Scientist: The binder covers a chitinase surface where exposed hydrophobic side chains on helices and loops lie beside acidic strand residues. The target comes from Eurotiales, and the minibinder has 67 residues.

Target: MFQSTIAAGLLFALGTTASSVISKGEGVGTYYYDTKQVDACGTSFKFQNMGGVMCSSQTLLSLDKMDTEYVVAMSNADLGADPSKYCGKKVVVTVDGKKSDMPLFIGDGCERCNGEPGLDFSYSVLNKLTGGDACNNGKTQISWEILDDTIYNFDGDSSGFASGSGGSSGPSSPQPPTPTTLVTSAASSSTSSSSTSCQNNAWQCNGNVIEQCINSSWTPRTTCAAGASCSGGSNPYCH

Starting binder: MKIKFKVLLYLILNGEPLEYAQVFELDEVTEEKIKEAYNEAKENFKKLTGIDLDKMKYMAISRVIEQ

Modelled complex:
């Protein structure tokens, strides 16, 4: 039973899981896609969502086939110069002193971000970072870090989010996520938390852990910090 | 109305980045039209450089740039 004081030891192990920062910057965050909320702010992302992502160009993996709002685009010049350094790497974004708690990862290139150290997000991510203001402004000032922590596997095995095994960047087979019928987000889904079988690319809270369904199994992606809770149903976040 | 769809090809050759961009005007964006755009961009890149992207690792951005 001292394992729960040693769950405080897991908190110390969280301190030992500090991934190195491989890049950081401050700039403007914008949005350019959204596979979960295809119509927003008087525009449609339908065609943009069919665009291929830079990190999986040879398999022509599109945003809608990835079916996640957590793809982040960075300077395409930096990304293109060293794709294995950045592709699939976790991104932490800070807006107004608050760090993001979503499983954000580099997957795409952003031309306006060349020489301007901003990032490009889904509408849903930017809206959450701005406290619901993305339609009114379309941008916000951000600071960000890219960590040496691969949380999405693009290299040949594109089964999606990695299970958090430390630090491997070896090539993997491509495996696009199954396209899922877009549902209006919102409400719902008090039922998915009890099933061991899940729809691929679904998201949930399991206690304080954000999980994604991979290969019909809920897979942990991020754990909310002490004092924060996971909420948001099928679009989970820590608050 | 025509949709402008940009394909930007990016690769590393001998430690150097190479970049090629092409804009397509599409009546509609479909998976088939996107594949055709990528193939045309790769063929035009091959014509200009002699590099066959079907035989090497490359990256691409594709974006709608005017609607």
């Amino acid at each position: 039973m001292f394992q729960s004081t040693i769950a405080a030891g897991l908190l110390f192990a969280l301190g030992t899981t500090a991934s190195s920062v491989i890049s950081k910057g401050e700039g403007v965050g914008t949005y350019y896609y959204d596979t979960k909320q295809v119509d927003a702010c008087g525009t449609s992302f339908k065609f943009q969502n069919m665009g291929g992502v830079m990190c999986s160009s040879q398999t022509l993996l599109s945003l809608d086939k990835m079916d996640t709002e957590y793809v982040v685009a960075m300077s395409n010049a930096d990304l293109g110069a060293d794709p294995s350094k950045y592709c699939g790497k976790k991104v932490v974004v800070t807006v107004d002193g608050k760090k993001s708690d979503m499983p954000l990862f580099i997957g795409d290139g952003c031309e306006r971000c060349n020489g301007e150290p901003g990032l490009d997000f889904s509408y849903s991510v930017l809206n959450k970072l701005t406290g619901g203001d993305a339609c009114n402004n379309g941008k916000t000032q951000i600071s960000w870090e890219i960590l040496d922590d691969t949380i999405y596997n693009f290299d040949g095995d594109s089964s999606g989010f990695a299970s958090g095994s430390g630090g491997s960047s070896g090539p993997s087979s491509p495996q696009p996520p199954t396209p899922t019928t877009l549902v209006t987000s919102a409400a719902s889904s008090s039922t998915s938390s009890s099933s061991t079988s899940c729809q691929n690319n679904a998201w949930q809270c399991n206690g304080n852990v954000i999980e994604q369904c991979i290969n019909s199994s809920w897979t942990p992606r991020t754990t909310c910090a002490a004092g924060a809770s996971c909420s948001g149903g099928s679009n989970p976040y820590c608050h | 109305m025509k949709i402008k769809f940009k394909v930007l090809l990016y690769l590393i050759l001998n430690g150097e980045p190479l970049e090629y961009a092409q804009v397509f005007e599409l009546d509609e964006v479909t998976e088939e039209k996107i594949k055709e755009a990528y193939n045309e961009a790769k063929e035009n890149f091959k014509k200009l450089t002699g590099i066959d992207l079907d035989k090497m690792k490359y990256m691409a951005i594709s974006r709608v740039i005017e609607q």

Colleague: The structures and binding effects discussed here are all computed, not measured.

Scientist: What does R to F at binder position 63 do?

Colleague: It is predicted to weaken binding greatly. On the binder's third strand, R63 lies against target Y32, forms salt bridges with D108 and D120, and hydrogen-bonds to the G109 backbone. Phenylalanine cannot supply those polar links, a likely explanation, although the variant cannot be placed reliably.

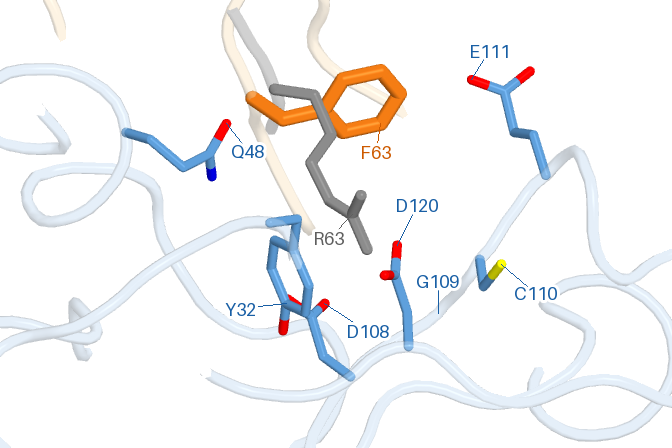
R to F at position 63, with the old side chain gray, the new orange, and target residues, including Y32, D108 and D120, blue. Throughout, dashed lines are the polar contacts of just the one model drawn; the discussion ignores those that don't recur across predictions.

Scientist: And V to I at position 29 with A to K at 60?

Colleague: That is expected to hurt. Binder V29 touches target F47 and M50, while binder A60 makes backbone hydrogen bonds with target M54 and S57. Larger side chains might crowd either site, but the new pose is uncertain.

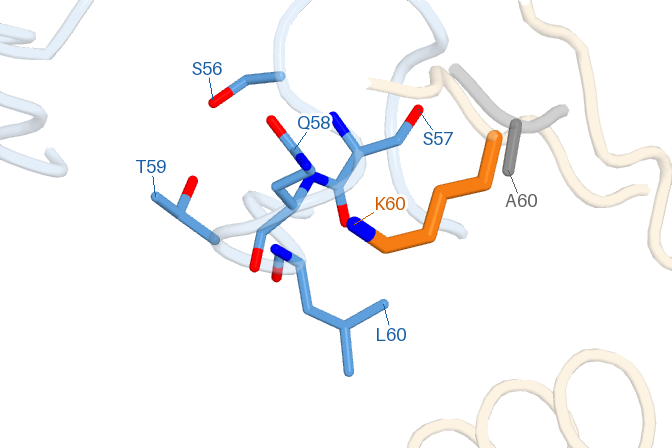
A to K at position 60, near target S57, Q58 and L60.

Scientist: What about V to K at position 29 with R to V at 63?

Colleague: The modelled interface deteriorates sharply, leaving no dependable pose. Plausibly, lysine suits the hydrophobic patch poorly, and valine cannot pair with the target's aspartates. The start remains the running best.

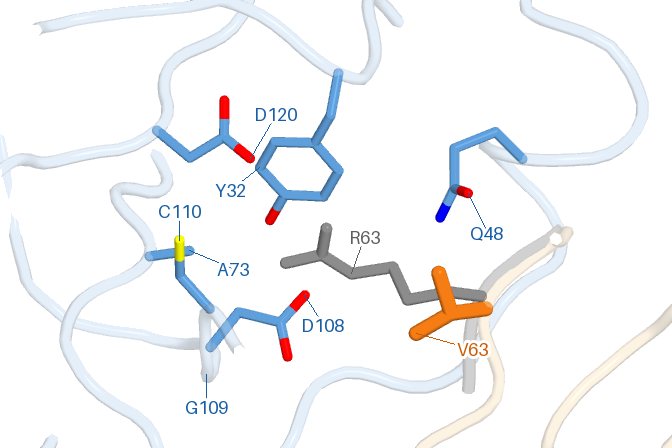
R to V at position 63, near target Y32, D108 and D120.

Scientist: Y to F at position 10 with I to R at 61?

Colleague: This is predicted to boost binding greatly, and becomes the running best. Binder position 10 keeps target M54 and trades G80 for N76. Like isoleucine, R61 rests against target M54 and G109, but it adds salt bridges to D108 and E111 and a hydrogen bond to the G109 backbone. Positive charge probably suits this acidic patch. The binder also shifts, pairing its S62 backbone with that of target G52.

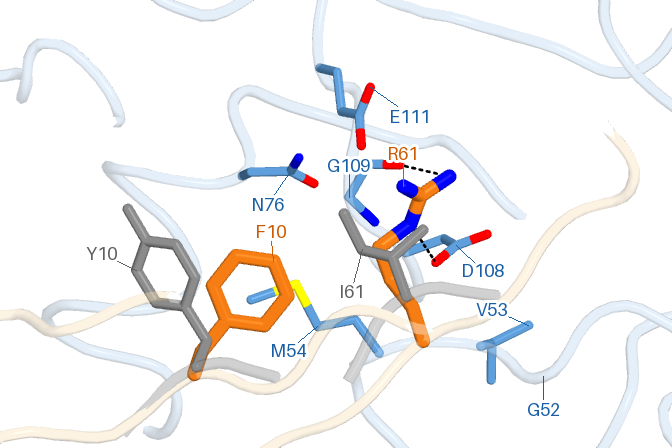
I to R at position 61 and Y to F at 10, near target M54, N76, D108 and E111.

Scientist: Suppose R goes back to I at position 61.

Colleague: That is predicted to diminish binding. Isoleucine touches target M54, N76 and G109 but loses arginine's polar links. With binder F10 unchanged, this isolates a contribution from R61.

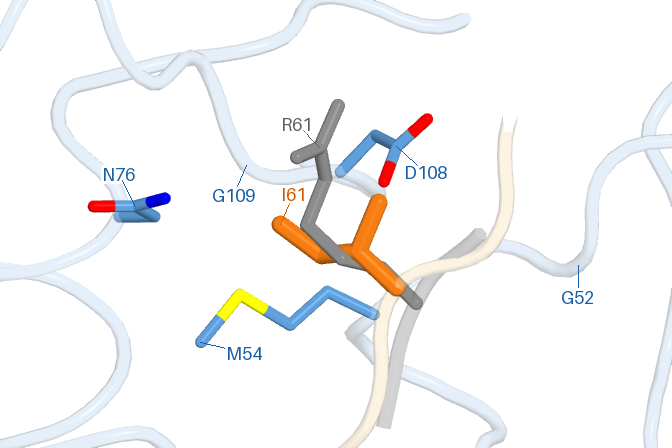
R to I at position 61, near target M54, N76 and G109.

Scientist: How does E to H at position 31 fare?

Colleague: It is predicted to be harmless, but is not kept. This binder helix position exchanges a salt bridge with target K65 for contact with M50 and K65 and a hydrogen bond to D64, apparently an even trade.

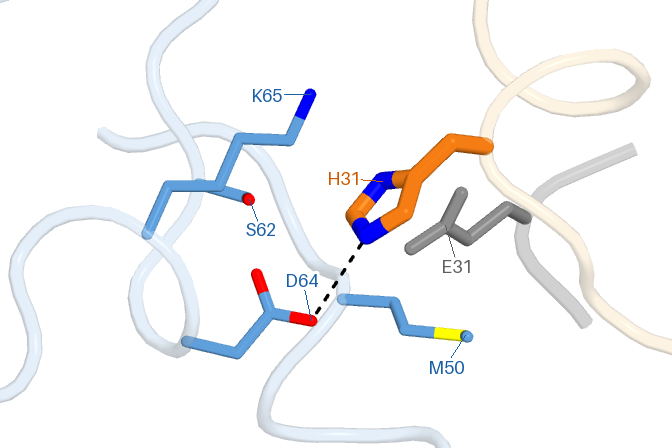
E to H at position 31, near target M50, D64 and K65.

Scientist: I to W at position 34 with K to L at 47?

Colleague: The pair is expected to hurt. Isoleucine touches target M50, and tryptophan also reaches target L60 and S62. Binder position 47 has no lasting contact either way. The ring may be too bulky, though neither replacement is isolated.

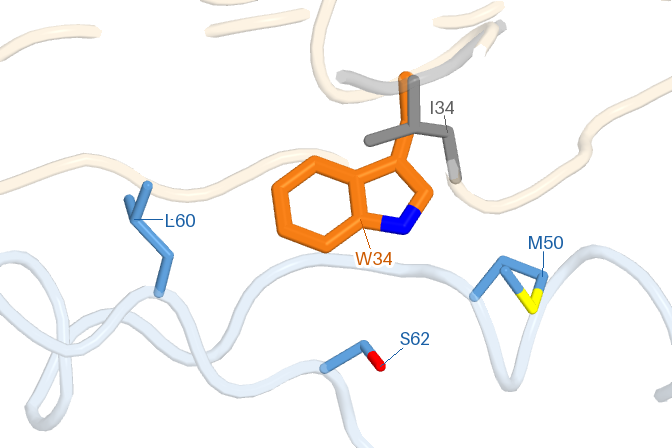
I to W at position 34, near target M50, L60 and S62.

Scientist: Then K to R at position 6 with R to K at 61?

Colleague: Predicted binding weakens. Binder position 6 keeps its salt bridge to target E111, but K61 lacks arginine's bridges, and binder R63 loses its own to target D108. Positive charge alone seems insufficient at 61.

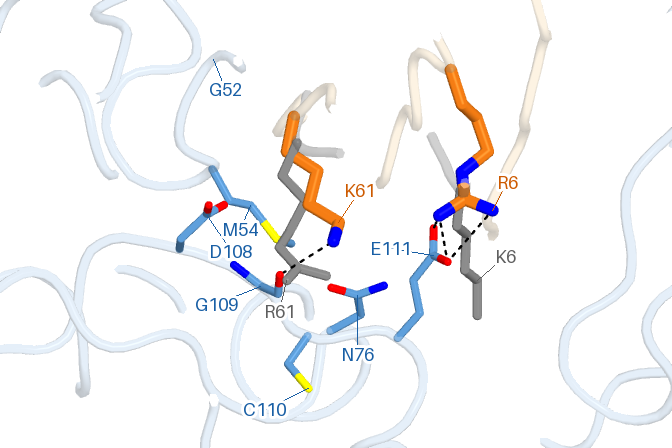
R to K at position 61 and K to R at 6, near target N76, D108 and E111.

Scientist: What of E to M at position 31?

Colleague: It is predicted to be harmful, probably because the salt bridge to target K65 disappears with no stable contact in its place.

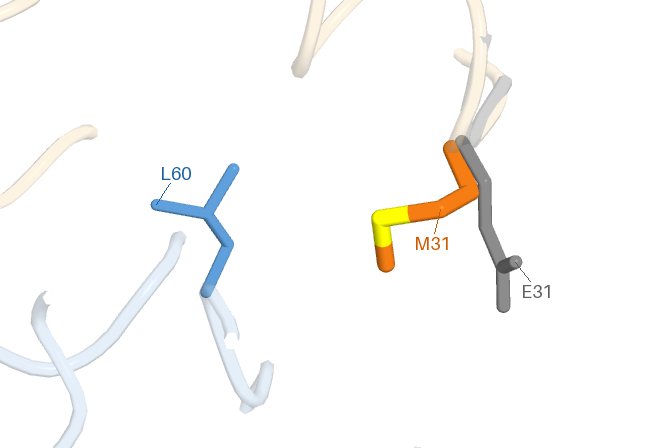
E to M at position 31, near target L60.

Scientist: L to M at position 8 with L to A at 48?

Colleague: The modelled interface improves, and both replacements join the running best. Binder position 8 still touches target E111, while A48 gives up leucine's contact with target I210, and binder A60 loses its hydrogen bond to target S57. These contacts don't explain the gain.

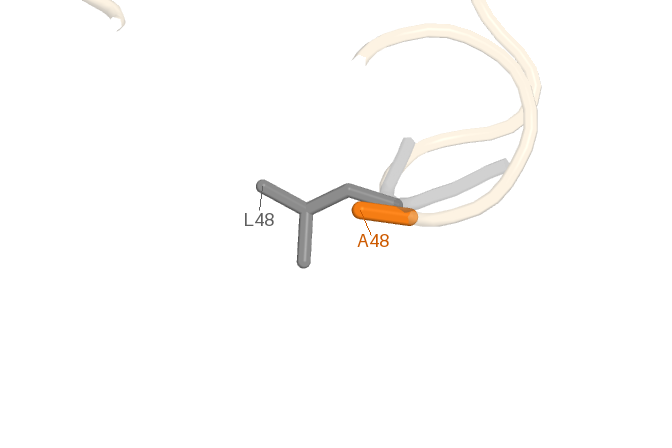
L to A at position 48, with no target residue close enough to draw.

Scientist: And K to R at position 6 with Y to V at 38?

Colleague: This design is predicted to diminish binding. Binder R6 keeps the bridge to target E111 and adds contact with W203, while position 38 still touches target L60. Valine may cover that leucine less well, but binder M59 also loses target C55, so the cause is unclear.

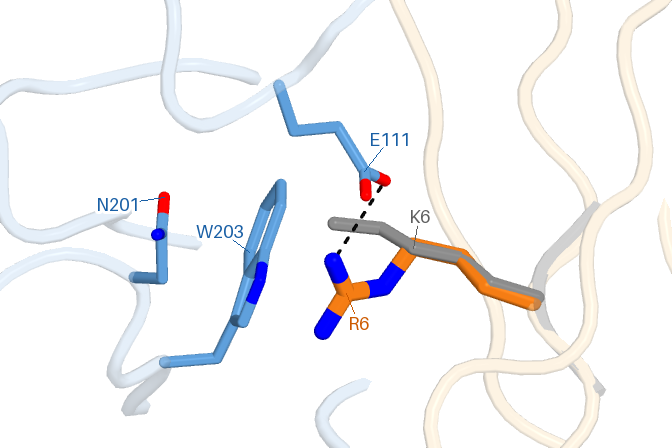
K to R at position 6, near target E111 and W203.

Scientist: What happens with E to D at position 31?

Colleague: It is expected to hurt badly, although the salt bridge to target K65 survives. The shorter side chain might pull the binder into a poorer position, but the contacts alone don't account for it.

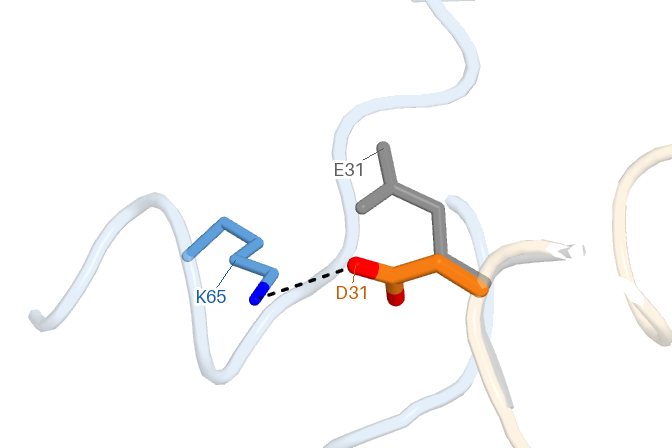
E to D at position 31, near target K65.

Scientist: L to Y at position 53 with M to I at 59?

Colleague: The modelled interface deteriorates greatly. Binder position 53 loses a glancing contact with target Q58. Position 59 keeps target M54 and P83 but trades C55 for S57. A branched side chain may fit there less well than flexible methionine.

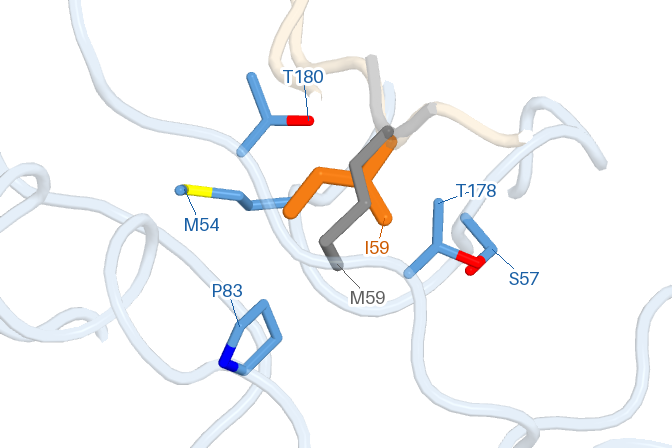
M to I at position 59, near target M54, S57 and P83.

Scientist: How about I to V at position 34?

Colleague: That is predicted to be helpful, and joins the running best. The side chain moves from target M50 to L60, while binder F5 gains contact with target G51, and binder E28 with target F47. A smaller residue perhaps lets the binder settle more favorably.

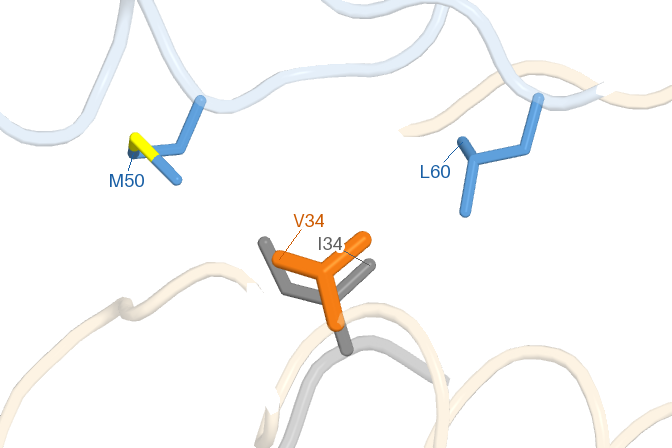
I to V at position 34, near target M50 and L60.

Scientist: V to D at position 29 with Y to T at 58?

Colleague: Predicted binding falls steeply. Binder D29 forms a salt bridge with target K46 but puts charge against hydrophobic F47 and M50. Position 58 moves from target Q58 to F161, and the shift brings binder E19 near the likewise negative target E111. Any of these could contribute.

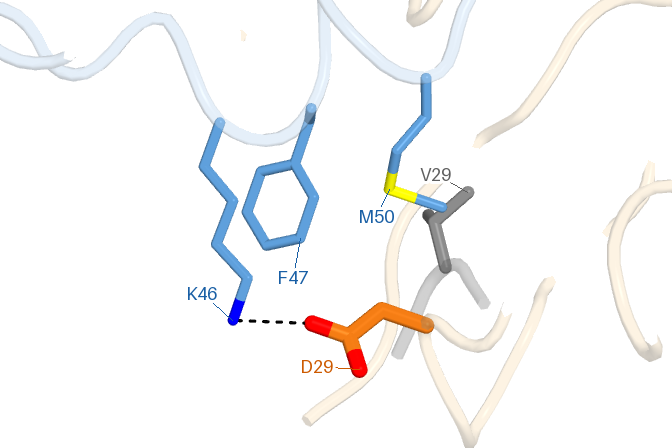
V to D at position 29, near target K46, F47 and M50.

Scientist: And E to W at position 31 with K to N at 57?

Colleague: Predicted binding is about unchanged, so the running best stands. Tryptophan replaces the salt bridge by lying against target M50, L60 and K65. Binder N57 keeps target W203, trades P236 for I210, and hydrogen-bonds to target Q58 instead of S234 and N235. Gains and losses may cancel.

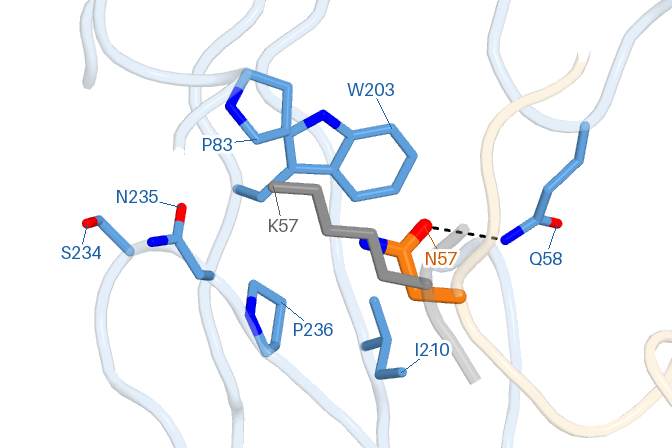
K to N at position 57, near target Q58, W203 and N235.

Scientist: T to L at position 30 with V to L at 34?

Colleague: Together they are predicted to be very harmful. Binder position 30 only grazes target M50 either way. L34 returns from target L60 to M50, and the contacts of binder F5 and E28 vanish, suggesting that extra bulk undoes valine's fit.

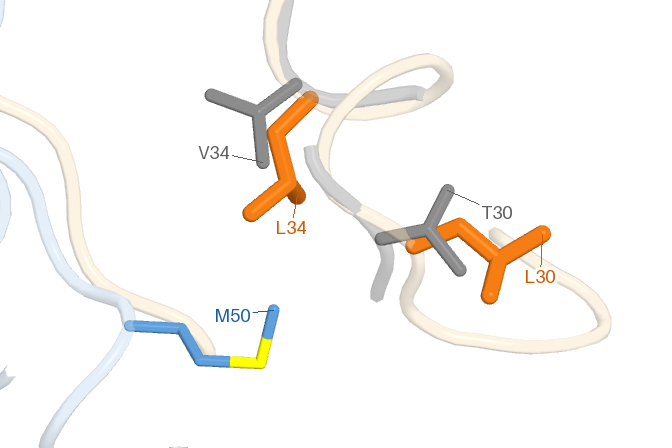
V to L at position 34 and T to L at 30, near target M50.

Scientist: What about E to K at position 31 with M to L at 59?

Colleague: That is expected to hurt. Binder K31 faces target K65, probably turning attraction into repulsion. Binder L59 reaches more widely, including to target G80 and F161, but loses C55. Binder M56 and Y58 also let go of target Q58.

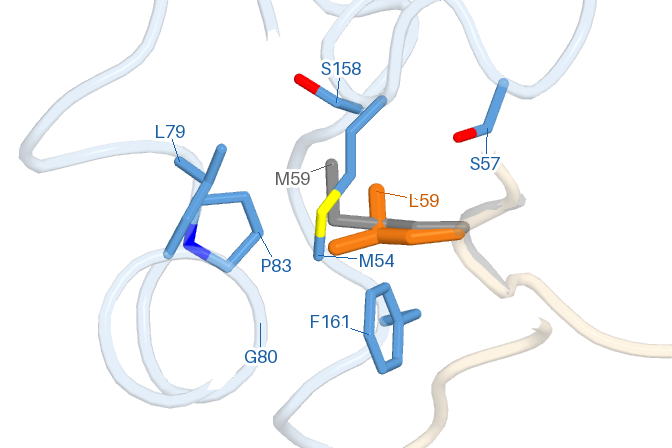
M to L at position 59, near target M54, P83 and F161.

Scientist: Which design is best overall?

Colleague: The one carrying M8, F10, V34, A48 and R61. Its interface is confidently modelled, and it is predicted to bind far better than the start.

Final binder: MKIKFKVMLFLILNGEPLEYAQVFELDEVTEEKVKEAYNEAKENFKKATGIDLDKMKYMARSRVIEQ

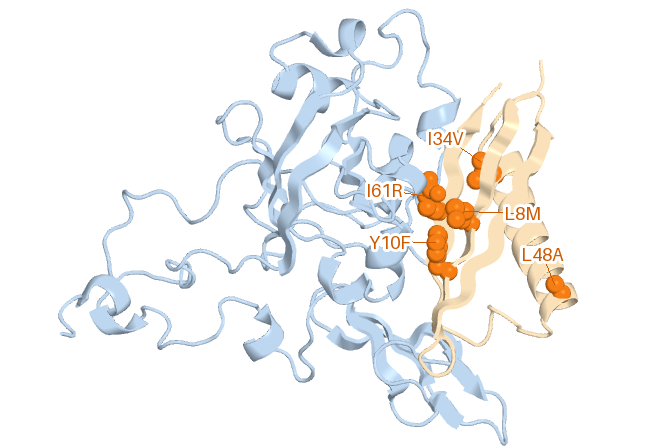
The final complex, with the target pale blue, the binder pale orange and changed side chains as orange spheres.

Scientist: So what does this target want from a binder?

Colleague: The predictions favor arginines at binder positions 61 and 63, facing the acidic strands. Both hydrogen-bond to the target's G109 backbone, though of the two only R63 retains a salt bridge in the final model, to D120. They also favor hydrophobic cover: binder V29 on target F47 and M50, binder F10 and M59 around target M54, and binder V34 and Y38 on target L60. M8 and A48 are supported only as a pair. Binder position 31 suits glutamate opposite target K65 and appears to tolerate histidine or tryptophan.

The predictions argue against losing either arginine, and against aspartate, methionine or probably lysine at 31. Less certainly, since these replacements come in pairs, they disfavor charge at 29, bulk at 34 and branching at 59.